Designing a nanobody against the Leptospira DUF6968 domain-containing protein

Target, the DUF6968 domain-containing protein from Leptospira: MKQQYKLGTVIAERELSLKVGRKKQTVLIRIGKPKISNDPKMDWYCPFQISKIGLDTIKAAHGIDSIQALLLAMKMIEAILVHFQKSNPGKLTWLNQEYLGFPLPETLETNLRKERVWRKTFKKKSVSAKRTDKK

Starting nanobody, numbered sequentially along the chain: QVQLQESGGGLVQAGGSLRLSCAASGSISDPFLMGWYRQAPGKEREFVAAIIGNDIIFYADSVKGRFTISRDNAKNTVYLQMNSLKPEDTAVYYCAVWDLFVDDEGYWGQGTQVTVSS

The predicted pose of the binder on its target:
């Protein structure tokens, strides 16, 4: 509450699809360039924003250096999105899958399992028509 | 390492309230996420509530408006206030804690039984 972060220079983005009733909306994830704080402590932070899911304020992860701040920001983003998915099953996807492509979400095994499902679906889409129903 | 101690479960009539507590002890540096899950007989474990950082809170639809999660960082303790309890809330409730610096599945308590009679 005390600090307000600014996103600054955006270094990475991802678009997710959010189902709202019968419509879909775009959820935009933006990651800003990690920065040293103007605080005398000289902490690094990596700002980020997740739009449209009631969490539009800019947040940040802090680390010892820019790499750690960036890594922790991606872990924070994944944890937030996964728990949004738990609260809203089936509503939030990336390329029509619940796998969101962030590193090490809840557990390594869970992430690998979701990634394998995503790869199979993406392969079908790139090789055959989108509406192929091969059950 | 990290030990989780749940308390506050028990038997209560429908419409009643219970407050679950889960205290984390041991070598926990910065619990990023603290939450509650439950498992009823014959069902899969399901998400109930989570608090991420200090201000991001999610609830399962089935408990929204009735349950409130909170945390006390000084005690490394997460609470679940359960109001307007229903027989469908009967389950073993598990506390879970994830530390942002550890890439494990996190830590889980042994569970506490909540039984809601009609």
């Amino acid at each position: 509450m005390k600090q307000q972060y600014k996103l600054g220079t955006v270094i990475a983005e991802r678009e997710l699809s959010l189902k709202v009733g019968r419509k879909k909306q775009t959820v935009l994830i933006r990651i800003g360039k990690p920065k040293i704080s103007n605080d005398p402590k000289m902490d690094w932070y990596c700002p980020f924003q997740i739009s449209k899911i009631g969490l539009d304020t800019i947040k940040a992860a802090h680390g010892i250096d820019s790499i750690q701040a960036l890594l922790l920001a991606m872990k924070m983003i994944e944890a937030i999105l996964v728990h949004f998915q738990k609260s809203n099953p089936g509503k939030l996807t990336w390329l029509n899958q619940e796998y969101l492509g962030f590193p090490l979400p809840e557990t390594l095994e869970t992430n690998l399992r979701k990634e394998r499902v995503w790869r199979k679906t993406f392969k079908k889409k790139s090789v055959s028509a989108k509406r192929t129903d091969k059950k | 390492q990290v030990q989780l101690q749940e308390s506050g479960g028990g038997l209560v009539q429908a419409g009643g309230s219970l407050r679950l507590s889960c205290a984390a002890s041991g070598s926990i540096s910065d619990p990023f996420l603290m939450g509650w899950y439950r498992q009823a007989p014959g069902k899969e474990r399901e998400f109930v509530a989570a608090i991420i950082g200090n201000d991001i809170i999610f609830y399962a639809d089935s408990v929204k408006g009735r349950f409130t999660i909170s945390r006390d960082n000084a005690k490394n303790t997460v609470y679940l206030q359960m109001n307007s309890l229903k027989p469908e809330d009967t389950a073993v409730y598990y506390c879970a804690v994830w530390d942002l610096f550890v890439d494990d599945e996190g830590y889980w308590g042994q569970g506490t039984q909540v039984t809601v009679s009609s």

Every structure and every effect on binding described here comes from computation, not from an experiment.

1. What's the likely effect of changing the binder's I to A at position 56 and F to Y at position 58? Likely a large loss in binding, so the starting design remains the current lead. In CDR2, I56 rests against target L55, K59 and I80, and F58 against target I80, H83, F84 and S87. The variant cannot be placed reliably. A shorter side chain and an added hydroxyl could each disturb this largely nonpolar patch.

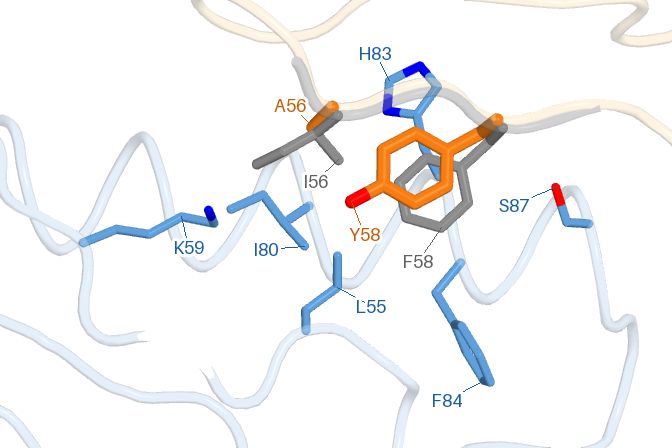
I to A at 56 and F to Y at 58, overlaid on the earlier pose near target L55, I80 and F84, with old side chains gray, new ones orange and target residues blue. These views use one predicted model apiece and draw its polar contacts as dashes; the discussion ignores those that don't recur across predictions.

2. Does changing Y to F at position 59 and D to G at position 103 compromise binding? Yes, predicted binding falls, and neither replacement is kept. Binder Y59 makes a backbone hydrogen bond to target S87, while D103 in CDR3 has no regular partner. Phenylalanine could keep that bond, so the contacts don't explain why no dependable pose emerges.

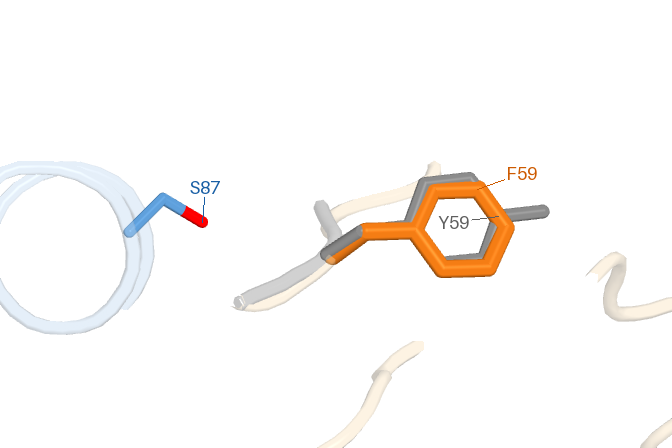
Y to F at 59, overlaid on the earlier pose beside target S87.

3. Would the binder bind better or worse after D to Y at position 103? Neither: predicted binding is similar, and the current lead stays. The pose shifts, but neither side chain steadily engages the target, suggesting that this position contributes little directly.

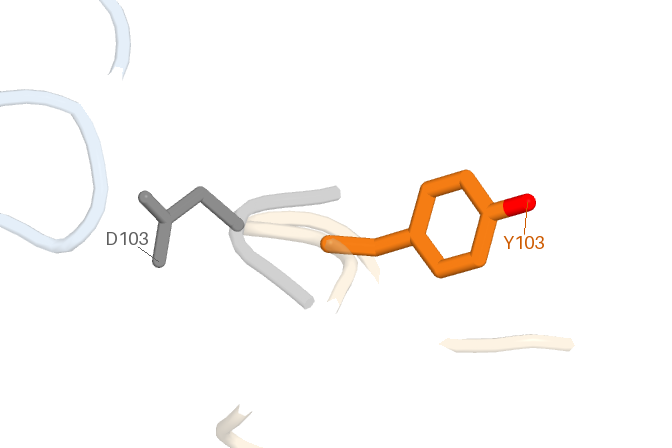
D to Y at 103, with the old binder overlaid on the new pose and no target residue near enough to draw.

4. If you tried I to T at position 52 and F to K at position 58, what would you anticipate? A steep decline in predicted binding, and the variant is dropped. Both original CDR2 residues cover target I80 and H83. No convincing pose remains, perhaps because polar and charged groups are costly to bury there.

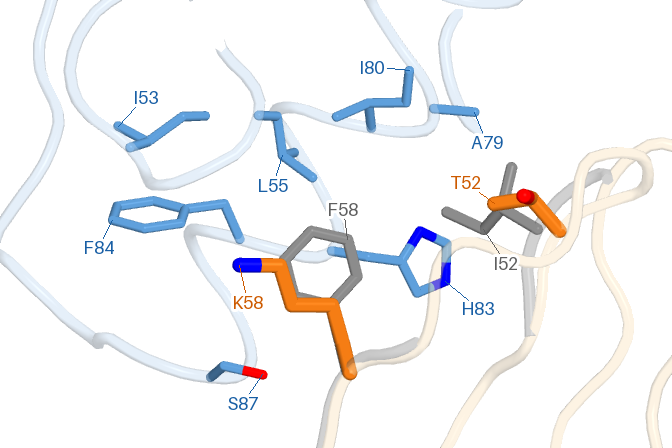
I to T at 52 and F to K at 58, overlaid on the earlier pose near target I80, H83 and F84.

5. What's the likely effect of I to P at position 52 and I to F at position 56? Likely a large loss in binding, so both isoleucines stay. They share target I80, and without them the binder's placement is uncertain. Nonpolar character alone seems insufficient: proline may distort CDR2, or phenylalanine may crowd the patch.

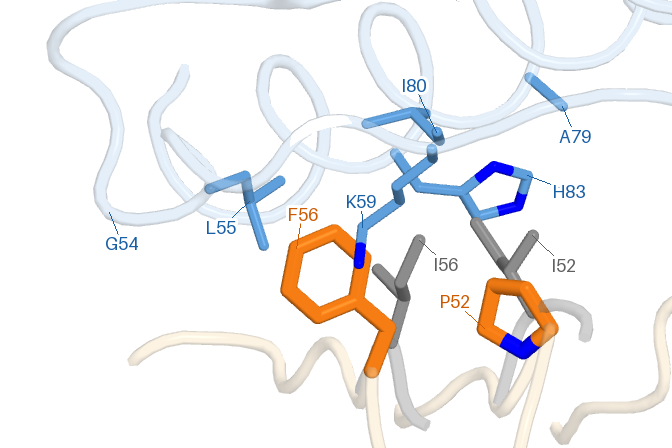
I to P at 52 and I to F at 56, overlaid on the earlier pose near target L55, K59 and I80.

6. Does changing W to I at position 98 and D to N at position 103 compromise binding? No, it strengthens predicted binding, and this becomes the current lead. Neither original CDR3 residue has a steady target contact. Now I98 grazes target H83, N103 remains free, and framework F47 reaches target S87. Less bulk or less charge may help the binder settle, but the two effects aren't separated.

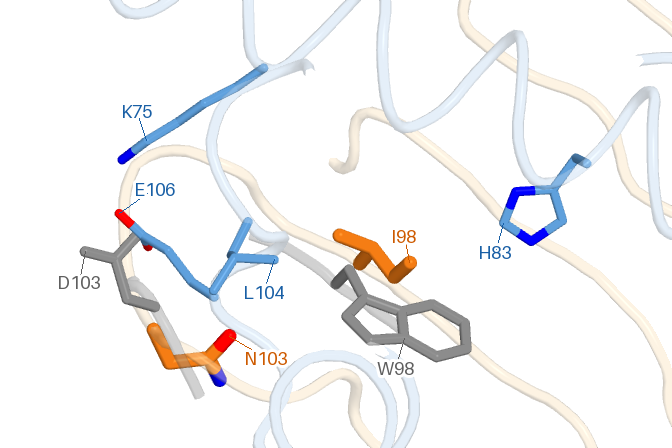
W to I at 98 and D to N at 103, with target K75, H83, L104 and E106.

7. Would binding be better or worse after L to A at position 100 and D to R at position 104? Much worse, by prediction, and the current lead stands. In CDR3, L100 lies against target K75 and M76, while D104 only brushes target T107 and L108. The variant has no trustworthy pose. Alanine may leave a gap, and the charge reversal may also hurt.

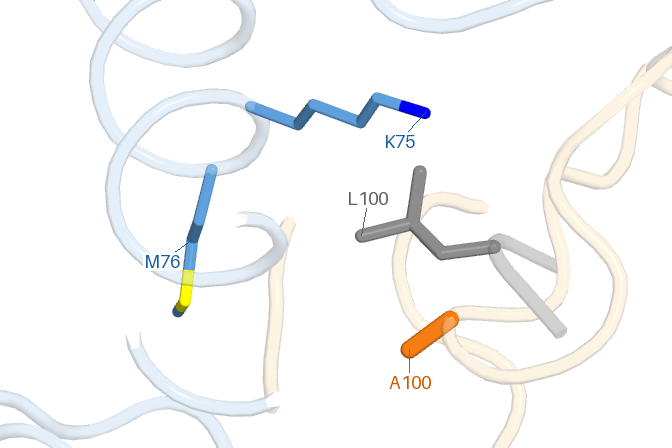
L to A at 100, beside target K75 and M76.

8. What would you anticipate from G to L at position 53 and D to G at position 104? An improvement in predicted binding, and both are carried forward. L53 gives CDR2 a new contact with target K59, while G104 only skims target P105 and T107. The pose shifts, bringing binder I98 and W108 onto target L108, while binder L100 leaves target K75 and binder F101 leaves target L72. The new packing may outweigh those losses.

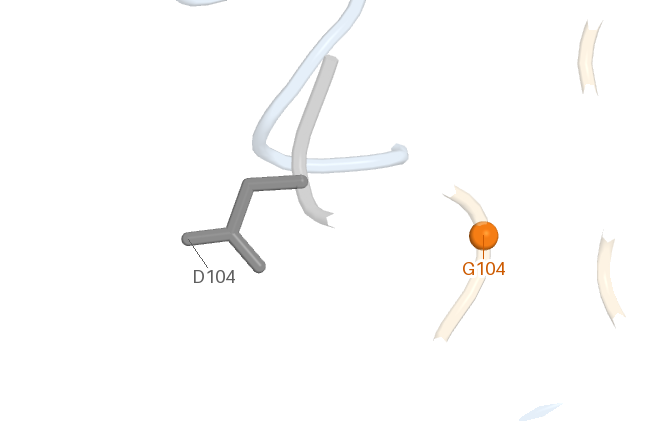
D to G at 104, with the old binder overlaid on the new pose and no target residue within drawing range.

9. What's the likely effect of F to D at position 58 and G to L at position 106? Likely a large loss in binding, and neither is kept. Binder F58 covers the target helix from I80 to S87, while G106 in CDR3 lightly meets target T107, L108 and N111. No reliable pose is found. A charge in place of the ring, or bulk in place of glycine, could be responsible.

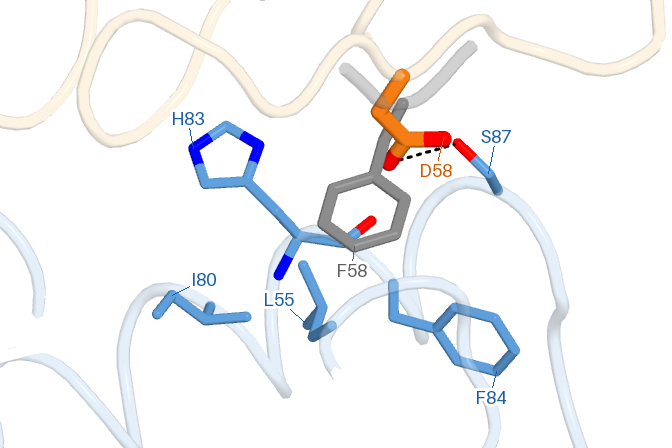
F to D at 58, among target I80, H83, F84 and S87.

10. Does changing I to R at position 52 and F to H at position 101 compromise binding? Yes, predicted binding drops sharply, and the variant is set aside. Binder F101 has no steady contact in the current lead, whereas I52 sits on target I80 and H83. A long, charged arginine there could explain the lack of a settled pose, though it isn't tested alone.

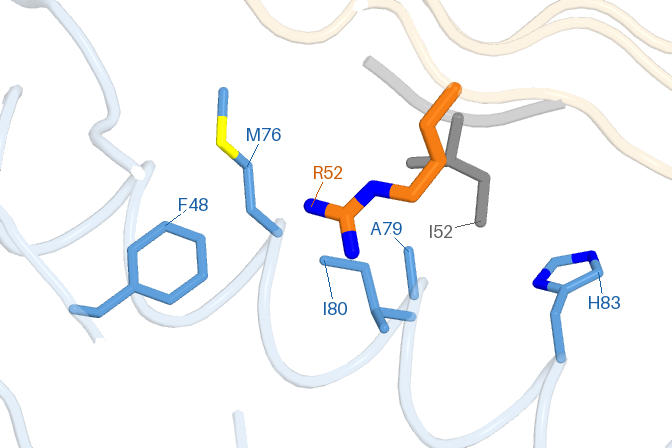
I to R at 52, overlaid on the earlier pose near target A79, I80 and H83.

11. Would binding be better or worse after F to K at position 58 alone? Far worse, by prediction, so F58 stays. This single replacement is enough to leave the pose unresolved. Flexible, charged lysine presumably cannot stand in for a flat, nonpolar ring against target I80, H83, F84 and S87.

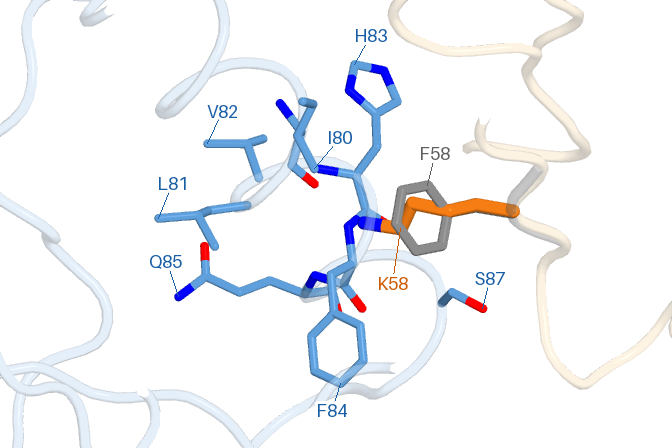
F to K at 58, overlaid on the earlier pose near target I80, H83, F84 and S87.

12. If you tried G to D at position 104, what would you anticipate? An improvement in predicted binding, making this the current lead. The restored aspartate forms a salt bridge with target K75, which glycine cannot do. Binder L100 also regains target K75, and binder Y37 and A96 meet target L108. This design differs from variant 6 only by L53, which points to that leucine as the source of variant 8's gain.

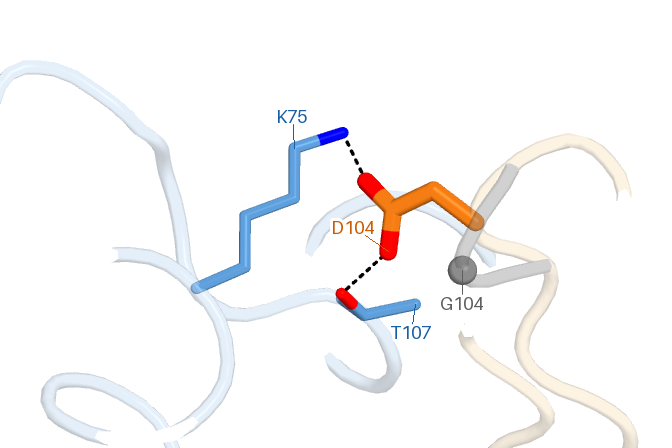
G to D at 104, with target K75 and T107.

13. What's the likely effect of G to M at position 106? Likely a loss in binding, so glycine stays. Binder G106 makes a backbone hydrogen bond to target N111. Methionine merely grazes target H83, and binder A96 and I98 come away from target L108. A side chain here may prevent this end of CDR3 from approaching closely.

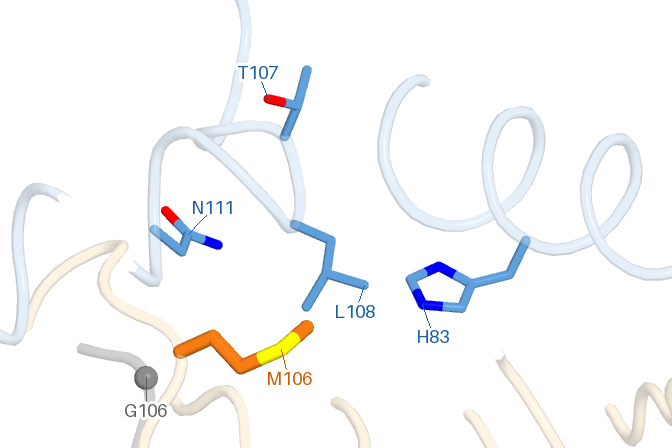
G to M at 106, with target H83, T107, L108 and N111.

14. Does F to S at position 32 compromise binding? Yes, predicted binding suffers severely, and the replacement is dropped. F32 in CDR1 spans target M76, A79 and I80, whereas serine scarcely reaches M76. The pose shifts, and although binder L53 picks up target M76, binder Y37, A96 and W108 all lose target L108. This nonpolar helix face appears to need a large hydrophobic partner.

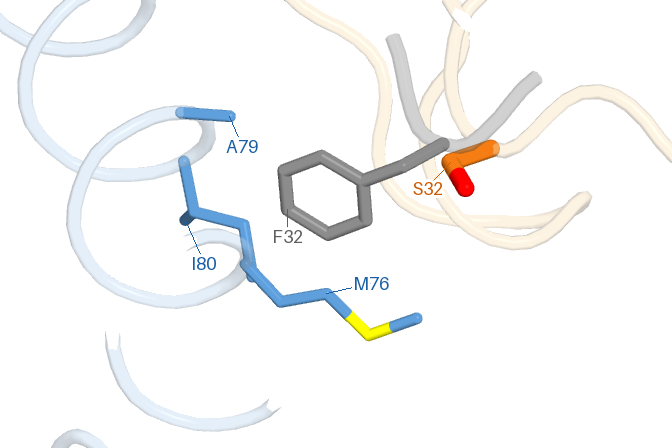
F to S at 32, facing target M76, A79 and I80.

15. Would binding be better or worse after F to Y at position 101 and G to D at position 106? Worse, by prediction, and the current lead holds. Y101 gains a hydrogen bond to the backbone of target H62 and contacts target L72 and M76. D106 meets target T107 but gives up the bond to N111, and binder Y37, A96 and I98 lose target L108. Binder D104 also nears the like-charged target E106. The losses echo variant 13, again suggesting that position 106 has little room.

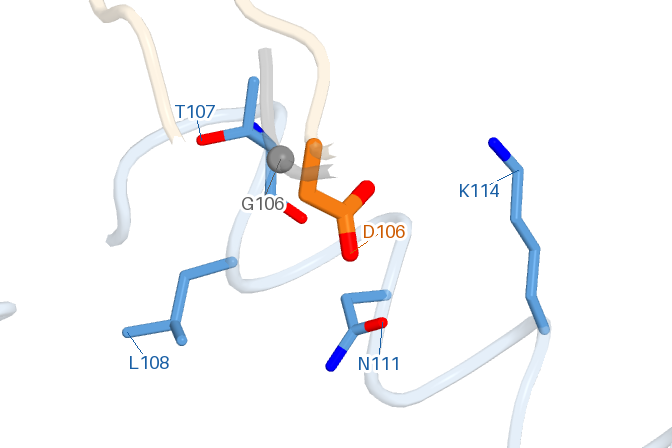
G to D at 106, with target T107, L108, N111 and K114.

16. What would you anticipate from L to H at position 33? A large decline in predicted binding, so leucine stays. Either CDR1 side chain lies against target H83. With histidine, binder F101 regains target L72, but binder F32 loses target I80, and framework Y37 loses both its hydrogen bond to target H83 and its contact with L108. The polar ring may unsettle its neighbours.

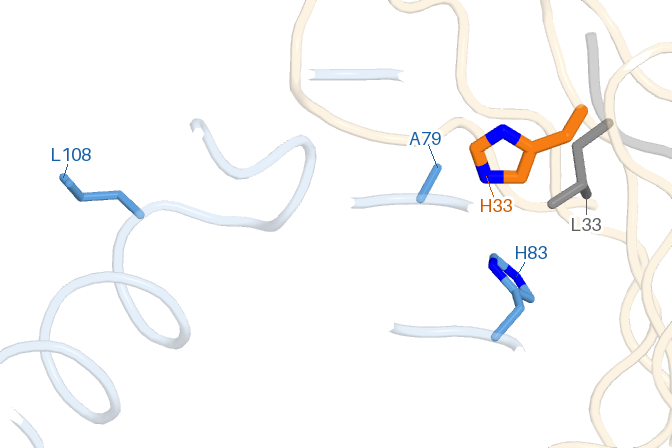
L to H at 33, near target A79, H83 and L108.

17. What's the likely effect of D to E at position 55? Likely no real change in binding, and the current lead keeps aspartate. Both acids form a salt bridge from CDR2 to target K59, although binder F47 loses touch with target S87. The flexible lysine seems to accommodate either length.

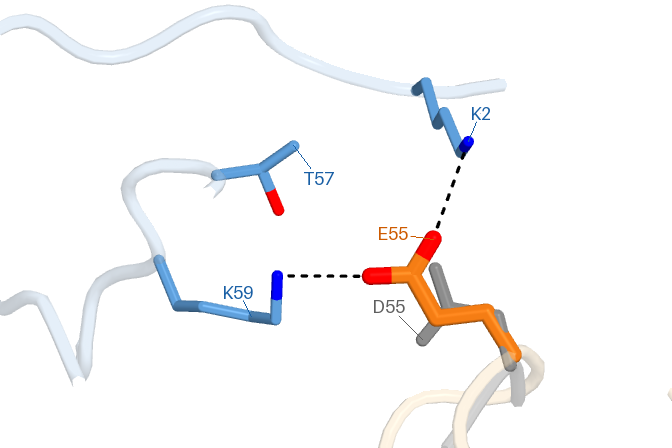
D to E at 55, with target K2, T57 and K59.

18. Does changing F to N at position 101 and V to R at position 102 compromise binding? No, it strengthens predicted binding, and both are kept. Neither original CDR3 residue steadily meets the target. R102 forms a salt bridge with target D43, lies along G63 and I64, and makes backbone hydrogen bonds with H62 and Q68, while binder N101 just brushes target H62. Binder K64 and G106 gain hydrogen bonds to target S87 and T107 respectively, though binder L33, F47 and I56 lose some packing. Arginine's reach and charge offer a plausible explanation, but neither replacement is tested alone.

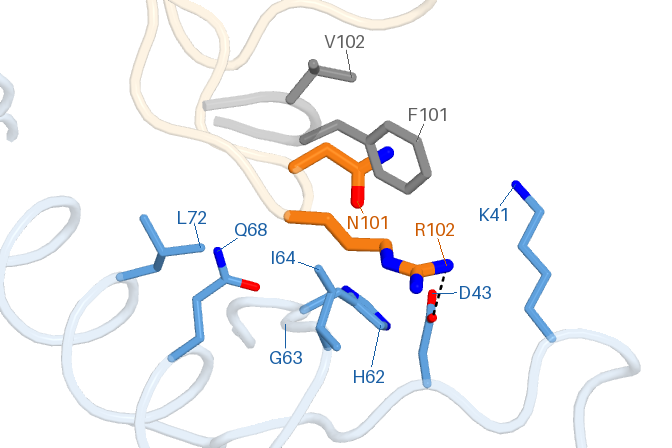
F to N at 101 and V to R at 102, with the old binder overlaid on the new pose near target D43, H62, I64 and Q68.

Variant 18 is the best design overall, with a confidently modelled interface and far better predicted binding than the start. It carries G to L at position 53, W to I at 98, F to N at 101, V to R at 102 and D to N at 103.

Its sequence: QVQLQESGGGLVQAGGSLRLSCAASGSISDPFLMGWYRQAPGKEREFVAAIILNDIIFYADSVKGRFTISRDNAKNTVYLQMNSLKPEDTAVYYCAVIDLNRNDEGYWGQGTQVTVSS

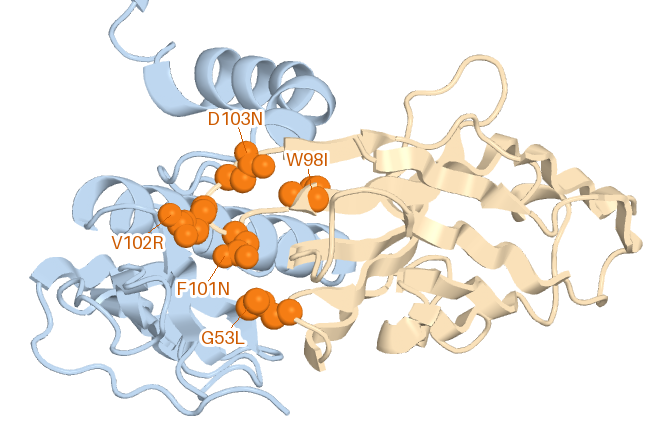
The final complex, with the target pale blue, the binder pale orange and side chains that differ from the start as orange spheres.

The predictions favor a binder that covers the target helix from M76 to S87 with well-fitting nonpolar side chains: aromatic F32 and F58, and aliphatic I52, I56 and L100. The two rings have the firmest support, since each is replaced on its own. Leucine is also preferred at binder positions 33 and 53.

Around that core, they favor complementary charges: either acid at 55 for target K59, aspartate at 104 for target K75 and, less certainly, arginine at 102 for target D43. Glycine at 106 appears to let CDR3 approach target T107, L108 and N111. They argue against adding bulk at 106, putting histidine at 33, and bringing small, polar or charged side chains into the nonpolar core.